The starting design is a 65-residue minibinder that lays its second and third helices against a LytTR family transcriptional regulator DNA-binding domain-containing protein from Marinicrinis. All structures are computed, and each effect comes from comparing predicted interfaces rather than from measurement.

Target: MDIPVIKKTKEGIEAYLLPIEEIWYVNVENNRDVVYHTKDDKFYQPTSMEQVHAILKEQGFEKLDRGVIANIQNIQHLDTNMGKVYFEPEISQESKYATVAFSNLRKLKKYFRQAFEKKKD

Starting design: QILFELSRKLKGMSISEKFIEIMKLQREFYKKYKKKGKEGKKEFKKEFKKEFKELVLDVYKEEAQ

Structure prediction before any mutation:
Amino acid sequence: MDIPVIKKTKEGIEAYLLPIEEIWYVNVENNRDVVYHTKDDKFYQPTSMEQVHAILKEQGFEKLDRGVIANIQNIQHLDTNMGKVYFEPEISQESKYATVAFSNLRKLKKYFRQAFEKKKD
Amino acid sequence: QILFELSRKLKGMSISEKFIEIMKLQREFYKKYKKKGKEGKKEFKKEFKKEFKELVLDVYKEEAQ
């Protein structure tokens, strides 16, 4: 499944069909813009998070925080102390992350028990 | 052909509704062509991805002032 998105550049407006497996997380920016985040880029969609979540929850996305949903299969690390998920195995200060509300940590730990347990090693 | 039929289905929708409908239609078309195996997936990539990309751009440009 590919996601129809828009990227605005200095040269103009471009349309993309973003492969769903490349998406790390989706959030709301500027109080209304639905933004899809990948490893190196972000893309806009003129939709609502409610509409998007209804579709993406069937595709392995879970709500993590107010206005935040994440692609569970792309999560590589859960920081329970800071309430963050990361999407790469080696984390730096520049690594992209999605926030996790405290009330969602139990659900998220259930999905990522293996990754959480691997970090202990 | 397919672009024309899709454009007719979207007529009268808001930009948000059009994007959501495009997501649904692409998913439905992929399911149909996936059932045809490797040939169906190849046909989907060749024929429908390009048309859907063009439709997305047209819908957005129509609503961008």

On helix 2, Phe19 rests against target Pro4, Ile6, Gln45 and Pro46, while Ile20 and Met23 reach helical target Ile55. On helix 3, Lys53, Val56 and Leu57 cover the target strand bearing Ala15, and Tyr60 hydrogen-bonds to target Lys8. Residues belong to the binder unless marked as the target's.

The first variant combines Ile15 to Gly, Phe19 to Ile, Met23 to Phe and Leu57 to Met. All told, it is predicted to bind far more weakly than the start. It cannot be placed reliably on the target. Removing the side chain that meets target Pro46 from position 15 and the ring from position 19 may strip away nonpolar contact, although neither change is isolated.

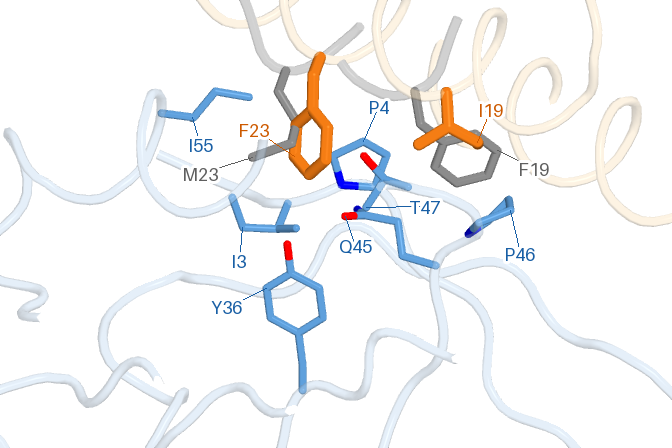
Met23 to Phe and Phe19 to Ile near target Pro4, Pro46 and Ile55, with old side chains gray, new ones orange and target residues blue. Only one of the repeated predictions is pictured each time, with dashes for its possible hydrogen bonds; the description keeps to bonds found in a majority of the models.

Phe19 to Leu and Ile20 to Leu, both on helix 2, make predicted binding much worse. The binder's position becomes uncertain. Both sites stay hydrophobic, suggesting that shape matters, whether at the ring beside target Pro4 or the branched side chain against target Thr47, Gln51 and Ile55.

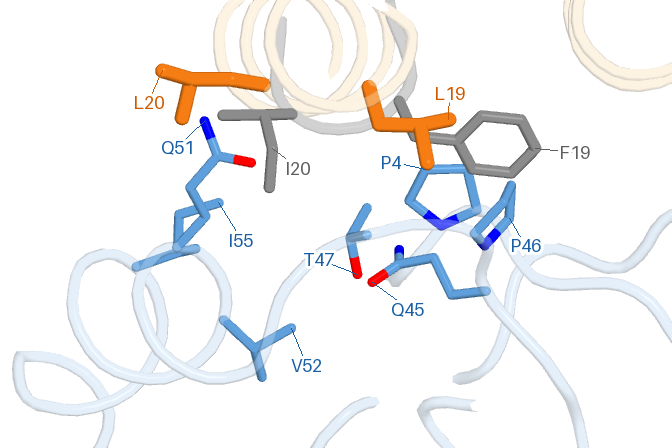
Phe19 to Leu and Ile20 to Leu near target Pro4, Pro46 and Ile55.

With Gln26 to Tyr and Val56 to Ile, predicted binding improves greatly. Tyr26 gives up a hydrogen bond to the backbone of target Asp2 but lies against both that residue and target Leu17. Ile56 keeps target Pro4 and Ala15 and also reaches Leu17. Covering this leucine from both helices plausibly outweighs the losses, which include Arg27's salt bridge to target Glu58. Both mutations are carried forward.

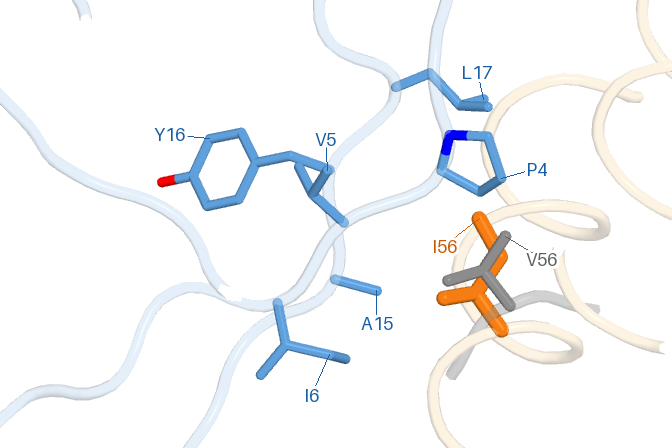
Val56 to Ile beside target Pro4, Ala15 and Leu17.

The expected consequence of Ile22 to Arg, Lys49 to Met, Lys53 to Arg and Lys61 to Ala is greatly weakened binding. No dependable pose emerges. The first three sites only graze target Pro4, Leu17 or Ala15, and Lys61 leans on target Ile13, so the contacts hardly explain so large a drop.

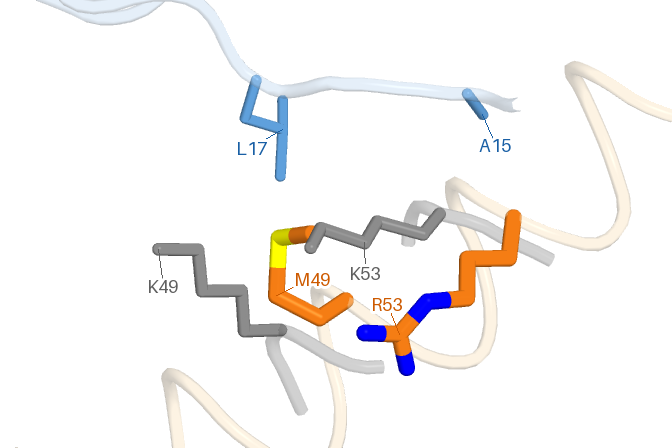
Lys49 to Met and Lys53 to Arg near target Ala15 and Leu17, overlaid on the earlier design's pose.

For Phe19 to His, Ile20 to Tyr, Leu57 to Ile and Tyr60 to Met, predicted affinity falls sharply. The placement is again unreliable. Histidine brings polarity to a largely nonpolar site, and methionine cannot reproduce Tyr60's hydrogen bond to target Lys8; either could contribute.

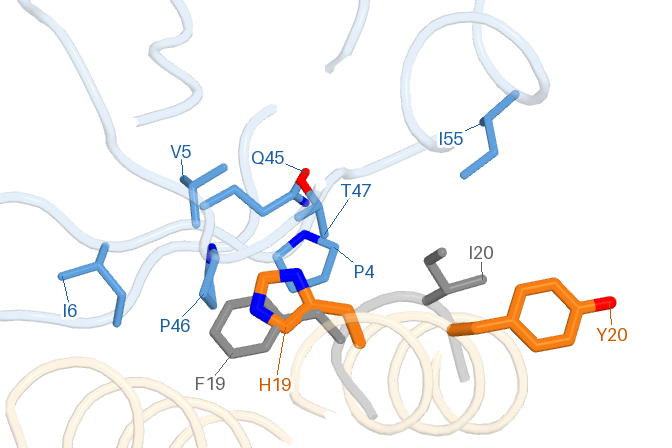
Phe19 to His and Ile20 to Tyr near target Pro4, Pro46 and Ile55, overlaid on the earlier design's pose.

The binder with Met23 to Tyr and Arg27 to Asn roughly matches the best design so far in predicted binding. Tyr23 retains target Met1, Pro4 and Ile55 and adds Ile3, while Asn27 hydrogen-bonds to the backbone of target Asp2. The added contacts bring no clear gain, and neither mutation is kept.

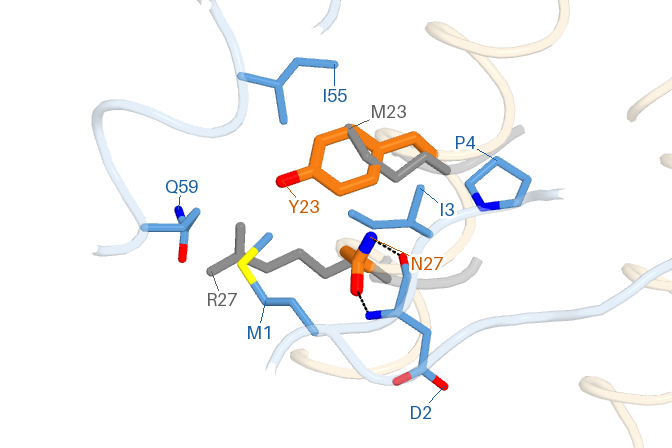
Met23 to Tyr and Arg27 to Asn near target Met1, Asp2, Pro4 and Ile55.

Taken together, Ser16 to Trp, Tyr26 to Met, Leu57 to Met and Lys61 to Ser give far weaker predicted binding. The complex is poorly defined. Tryptophan may crowd the space where serine bonds to target Gln51, and the ring covering target Asp2 and Leu17 is also gone.

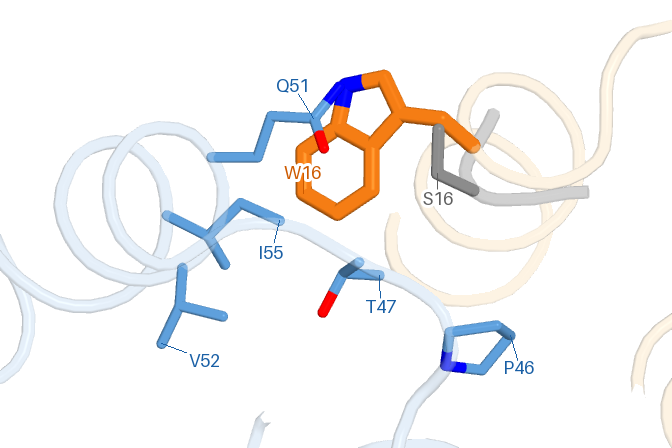
Ser16 to Trp near target Pro46, Thr47 and Gln51.

Ile20 to Thr with Met23 to Tyr makes the modelled binding much worse. The smaller, polar Thr20 only brushes target Gln51 and Ile55, Tyr23 trades target Met1 for Ile3, and Tyr60 loses its bond to target Lys8. Since Tyr23 was tolerated alongside Asn27, the threonine or this particular pairing may be responsible here.

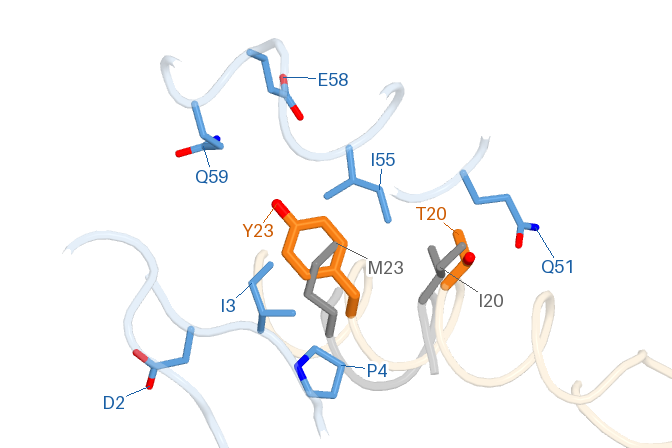
Met23 to Tyr and Ile20 to Thr near target Pro4, Gln51 and Ile55.

For the variant with Ser16 to Pro, Ile22 to Leu, Lys24 to Tyr and Tyr30 to Lys, all on helix 2, predicted binding improves. Pro16 gives up the hydrogen bond to target Gln51 but sits against the target loop at Pro46 and Thr47. Lys30 forms a salt bridge with target Asp2, where tyrosine had no lasting contact. Leu22 and Tyr24 merely skim the target. Closer loop packing and charge pairing may both help, and all four mutations are carried forward.

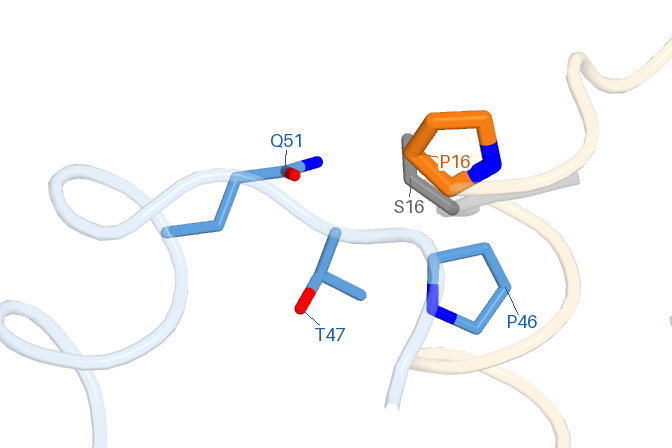
Ser16 to Pro beside target Pro46, Thr47 and Gln51.

The computed result of Ile20 to Thr and Lys41 to Val is essentially preserved binding. Thr20 keeps target Ile55 but loses Thr47, and position 41 on helix 3 stays off the interface. This background can evidently accommodate threonine, but the pair is not adopted.

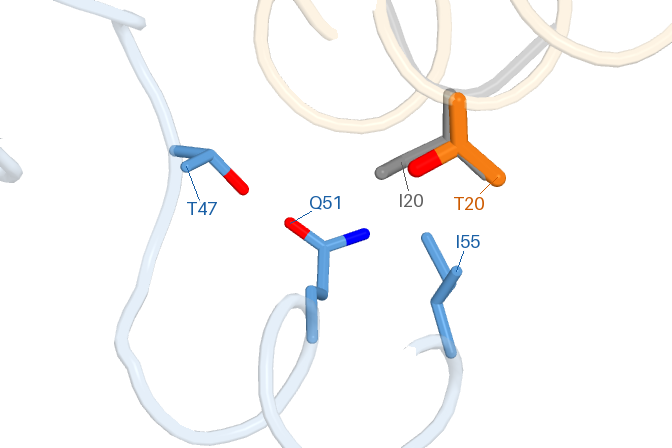
Ile20 to Thr near target Thr47, Gln51 and Ile55.

Predicted affinity drops steeply with Ile20 to Val, Lys49 to Ser, Lys53 to Tyr and Leu57 to Gln. No convincing arrangement is found. The three helix 3 sites had covered the target strand from Ile13 to Leu17, whose nonpolar side chains may be poorly served by short serine and polar glutamine.

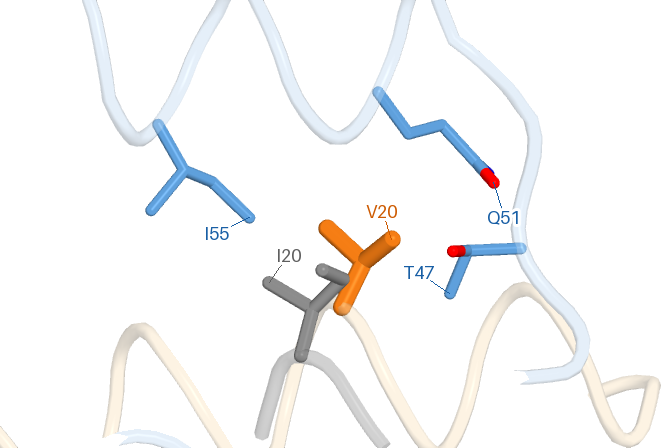
Ile20 to Val near target Thr47, Gln51 and Ile55.

A binder carrying Tyr26 to Phe, Lys53 to Ile, Leu57 to Tyr and Glu63 to Leu is predicted to fall far short of the best design so far. Its pose is unresolved. Position 26 loses its hydroxyl beside target Asp2, and tyrosine may fit poorly where Leu57 meets target Ile13, Glu14 and Ala15.

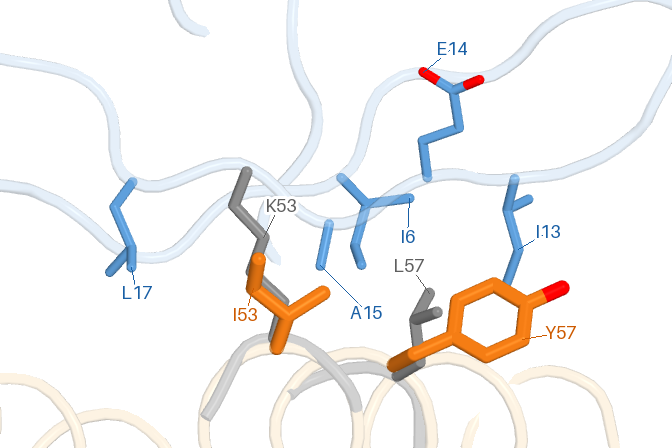
Leu57 to Tyr and Lys53 to Ile near target Ile13, Ala15 and Leu17, overlaid on the earlier design's pose.

Overall, Glu17 to Ile, Lys53 to Ser, Tyr60 to Phe and Glu63 to Tyr are expected to weaken binding greatly. The docking is uncertain. Both glutamates were marginal to the interface, whereas Phe60 lacks the hydroxyl to bond with target Lys8 and Ser53 offers little cover for target Ala15. Their separate effects are unknown.

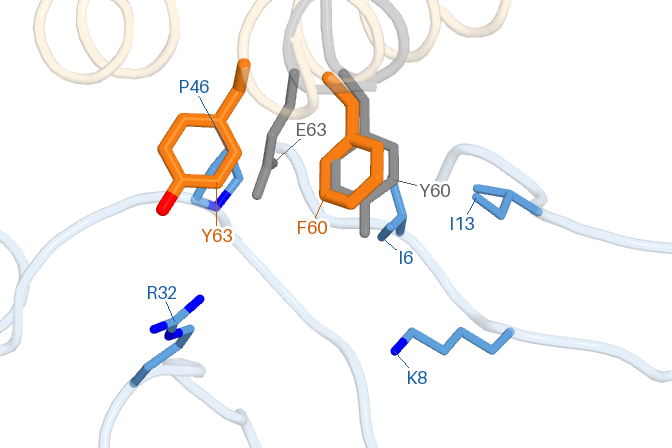
Tyr60 to Phe and Glu63 to Tyr near target Ile6, Lys8, Ile13 and Pro46.

Ile20 to Thr with Arg27 to Asn makes predicted binding worse. Asn27 again bonds to the backbone of target Asp2, but Thr20 makes only glancing contact with target Gln51 and Ile55. Pro16 also loses target Pro46, and Phe52 loses target Leu17. The new bond apparently cannot offset the looser packing.

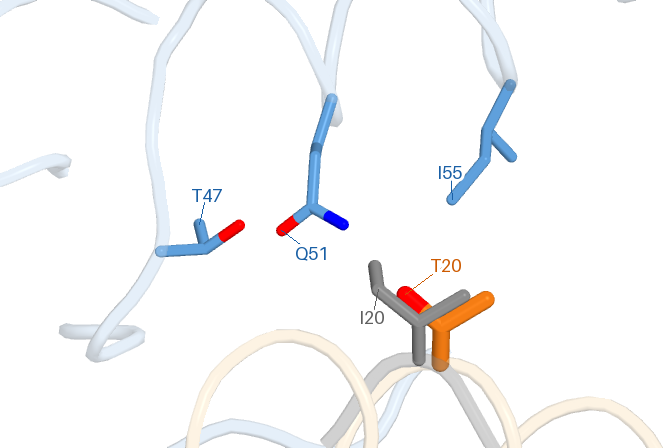
Ile20 to Thr beside target Thr47, Gln51 and Ile55.

When Ile20 to Thr and Met23 to Tyr are made in the current background, predicted binding stays about the same. Thr20 now hydrogen-bonds to target Gln51 and holds Ile55, while Tyr23 lies along target Asp2, Ile3, Pro4 and Ile55. The pair is not kept, but its earlier large penalty is absent, suggesting that its effect depends on the surrounding residues.

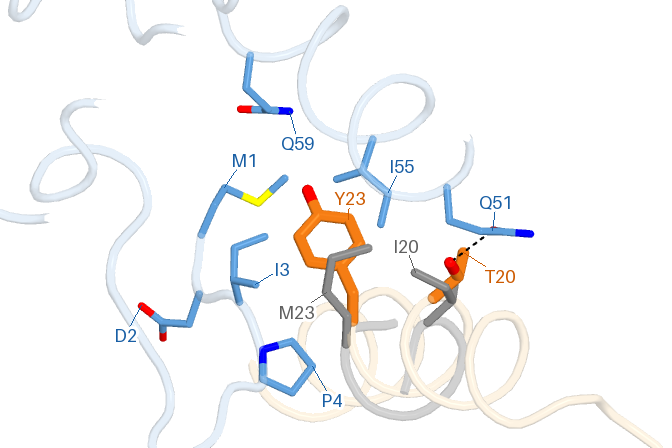
Met23 to Tyr and Ile20 to Thr near target Ile3, Pro4, Gln51 and Ile55.

Met23 to Tyr with Glu63 to Ser leaves modelled binding largely intact. Tyr23 meets the same target residues as methionine, and Ser63 drops only a faint contact with target Pro46. The ring seems to fit without adding anything, and the best design so far stands.

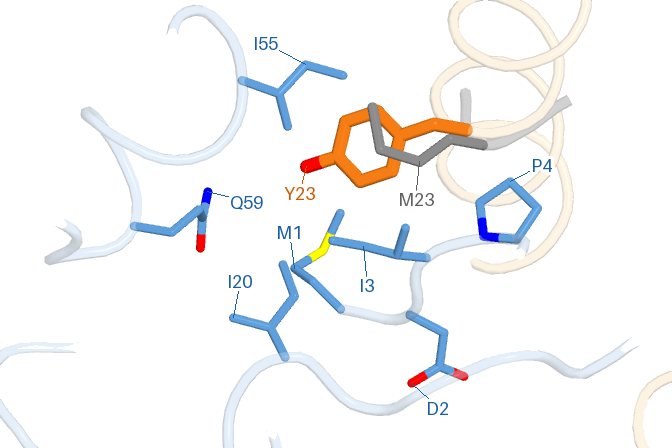
Met23 to Tyr near target Met1, Ile3, Pro4 and Ile55.

With Lys9 to Ile, Ile20 to Thr, Lys38 to Gly and Lys61 to Asp, predicted affinity goes down markedly. The binder shifts, Thr20 loosens from target Ile55, and Asp61 scarcely reaches target Ile13. Positions 9 and 38, on helices 1 and 3, make no lasting target contact, so any effect from them is probably indirect.

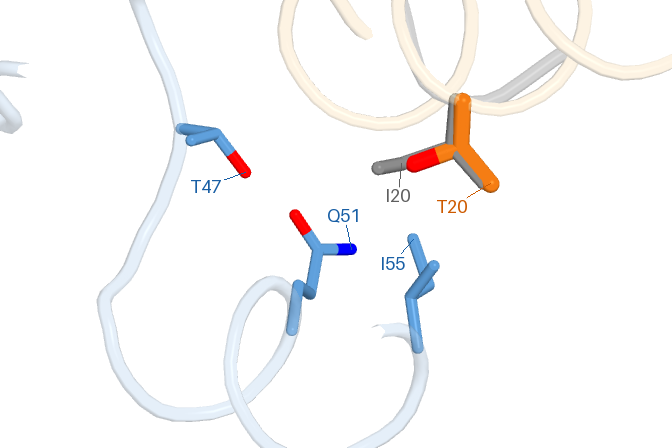
Ile20 to Thr alongside target Thr47, Gln51 and Ile55.

The binder with Pro16 to Ser, Met23 to Phe, Gly40 to Asn and Lys61 to Leu underperforms the best design so far in predicted binding. Ser16 regains the bond to target Gln51 but loses Pro46, and Leu57 loses target Glu14. Phe23 and Leu61 keep their predecessors' partners, and Asn40 lies off the interface. The result is consistent with a preference for proline at position 16, without isolating it.

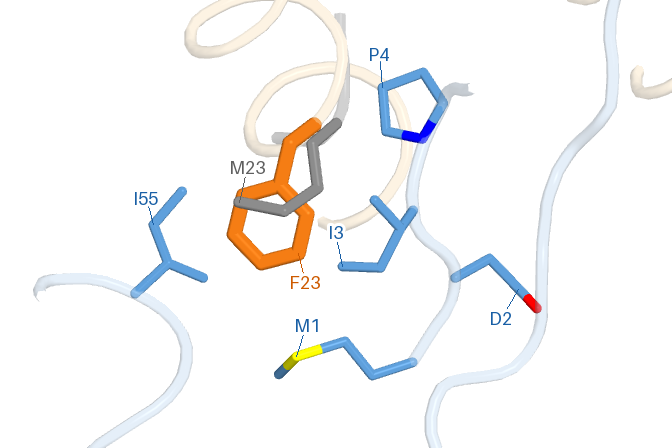
Met23 to Phe near target Met1, Ile3, Pro4 and Ile55.

The best design overall carries Ser16 to Pro, Ile22 to Leu, Lys24 to Tyr, Gln26 to Tyr, Tyr30 to Lys and Val56 to Ile. It has a confidently modelled interface and is predicted to bind far better than the start.

Final design: QILFELSRKLKGMSIPEKFIELMYLYREFKKKYKKKGKEGKKEFKKEFKKEFKELILDVYKEEAQ

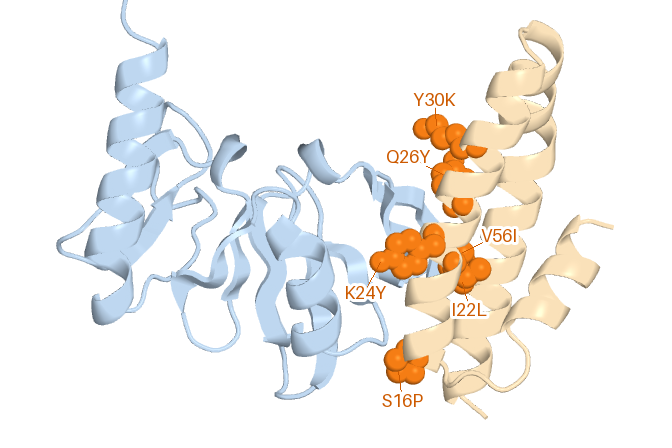
The whole final complex, with the target pale blue, the binder pale orange and side chains that differ from the start as orange spheres.

The predictions favor a binder that covers this target's nonpolar strand and loop residues with closely fitting side chains. On helix 2, that means Phe19 against target Pro4, Ile6 and Pro46, compact Pro16 on the loop, and Ile20 and Met23 against target Ile55. On helix 3, it means aliphatic Ile56 and Leu57 over target Ala15, with Tyr26 from helix 2 joining Ile56 on target Leu17. The favored polar contacts are Lys30 with target Asp2 and Tyr60 with target Lys8. Tyrosine can be tolerated at position 23, whereas threonine at 20 is neutral at best.

The predictions argue against replacing Phe19, Tyr26, Lys53, Leu57 or Tyr60 in the final design, even with similar residues, although every such replacement came with other mutations. They also disfavor giving up nonpolar packing merely to gain a hydrogen bond.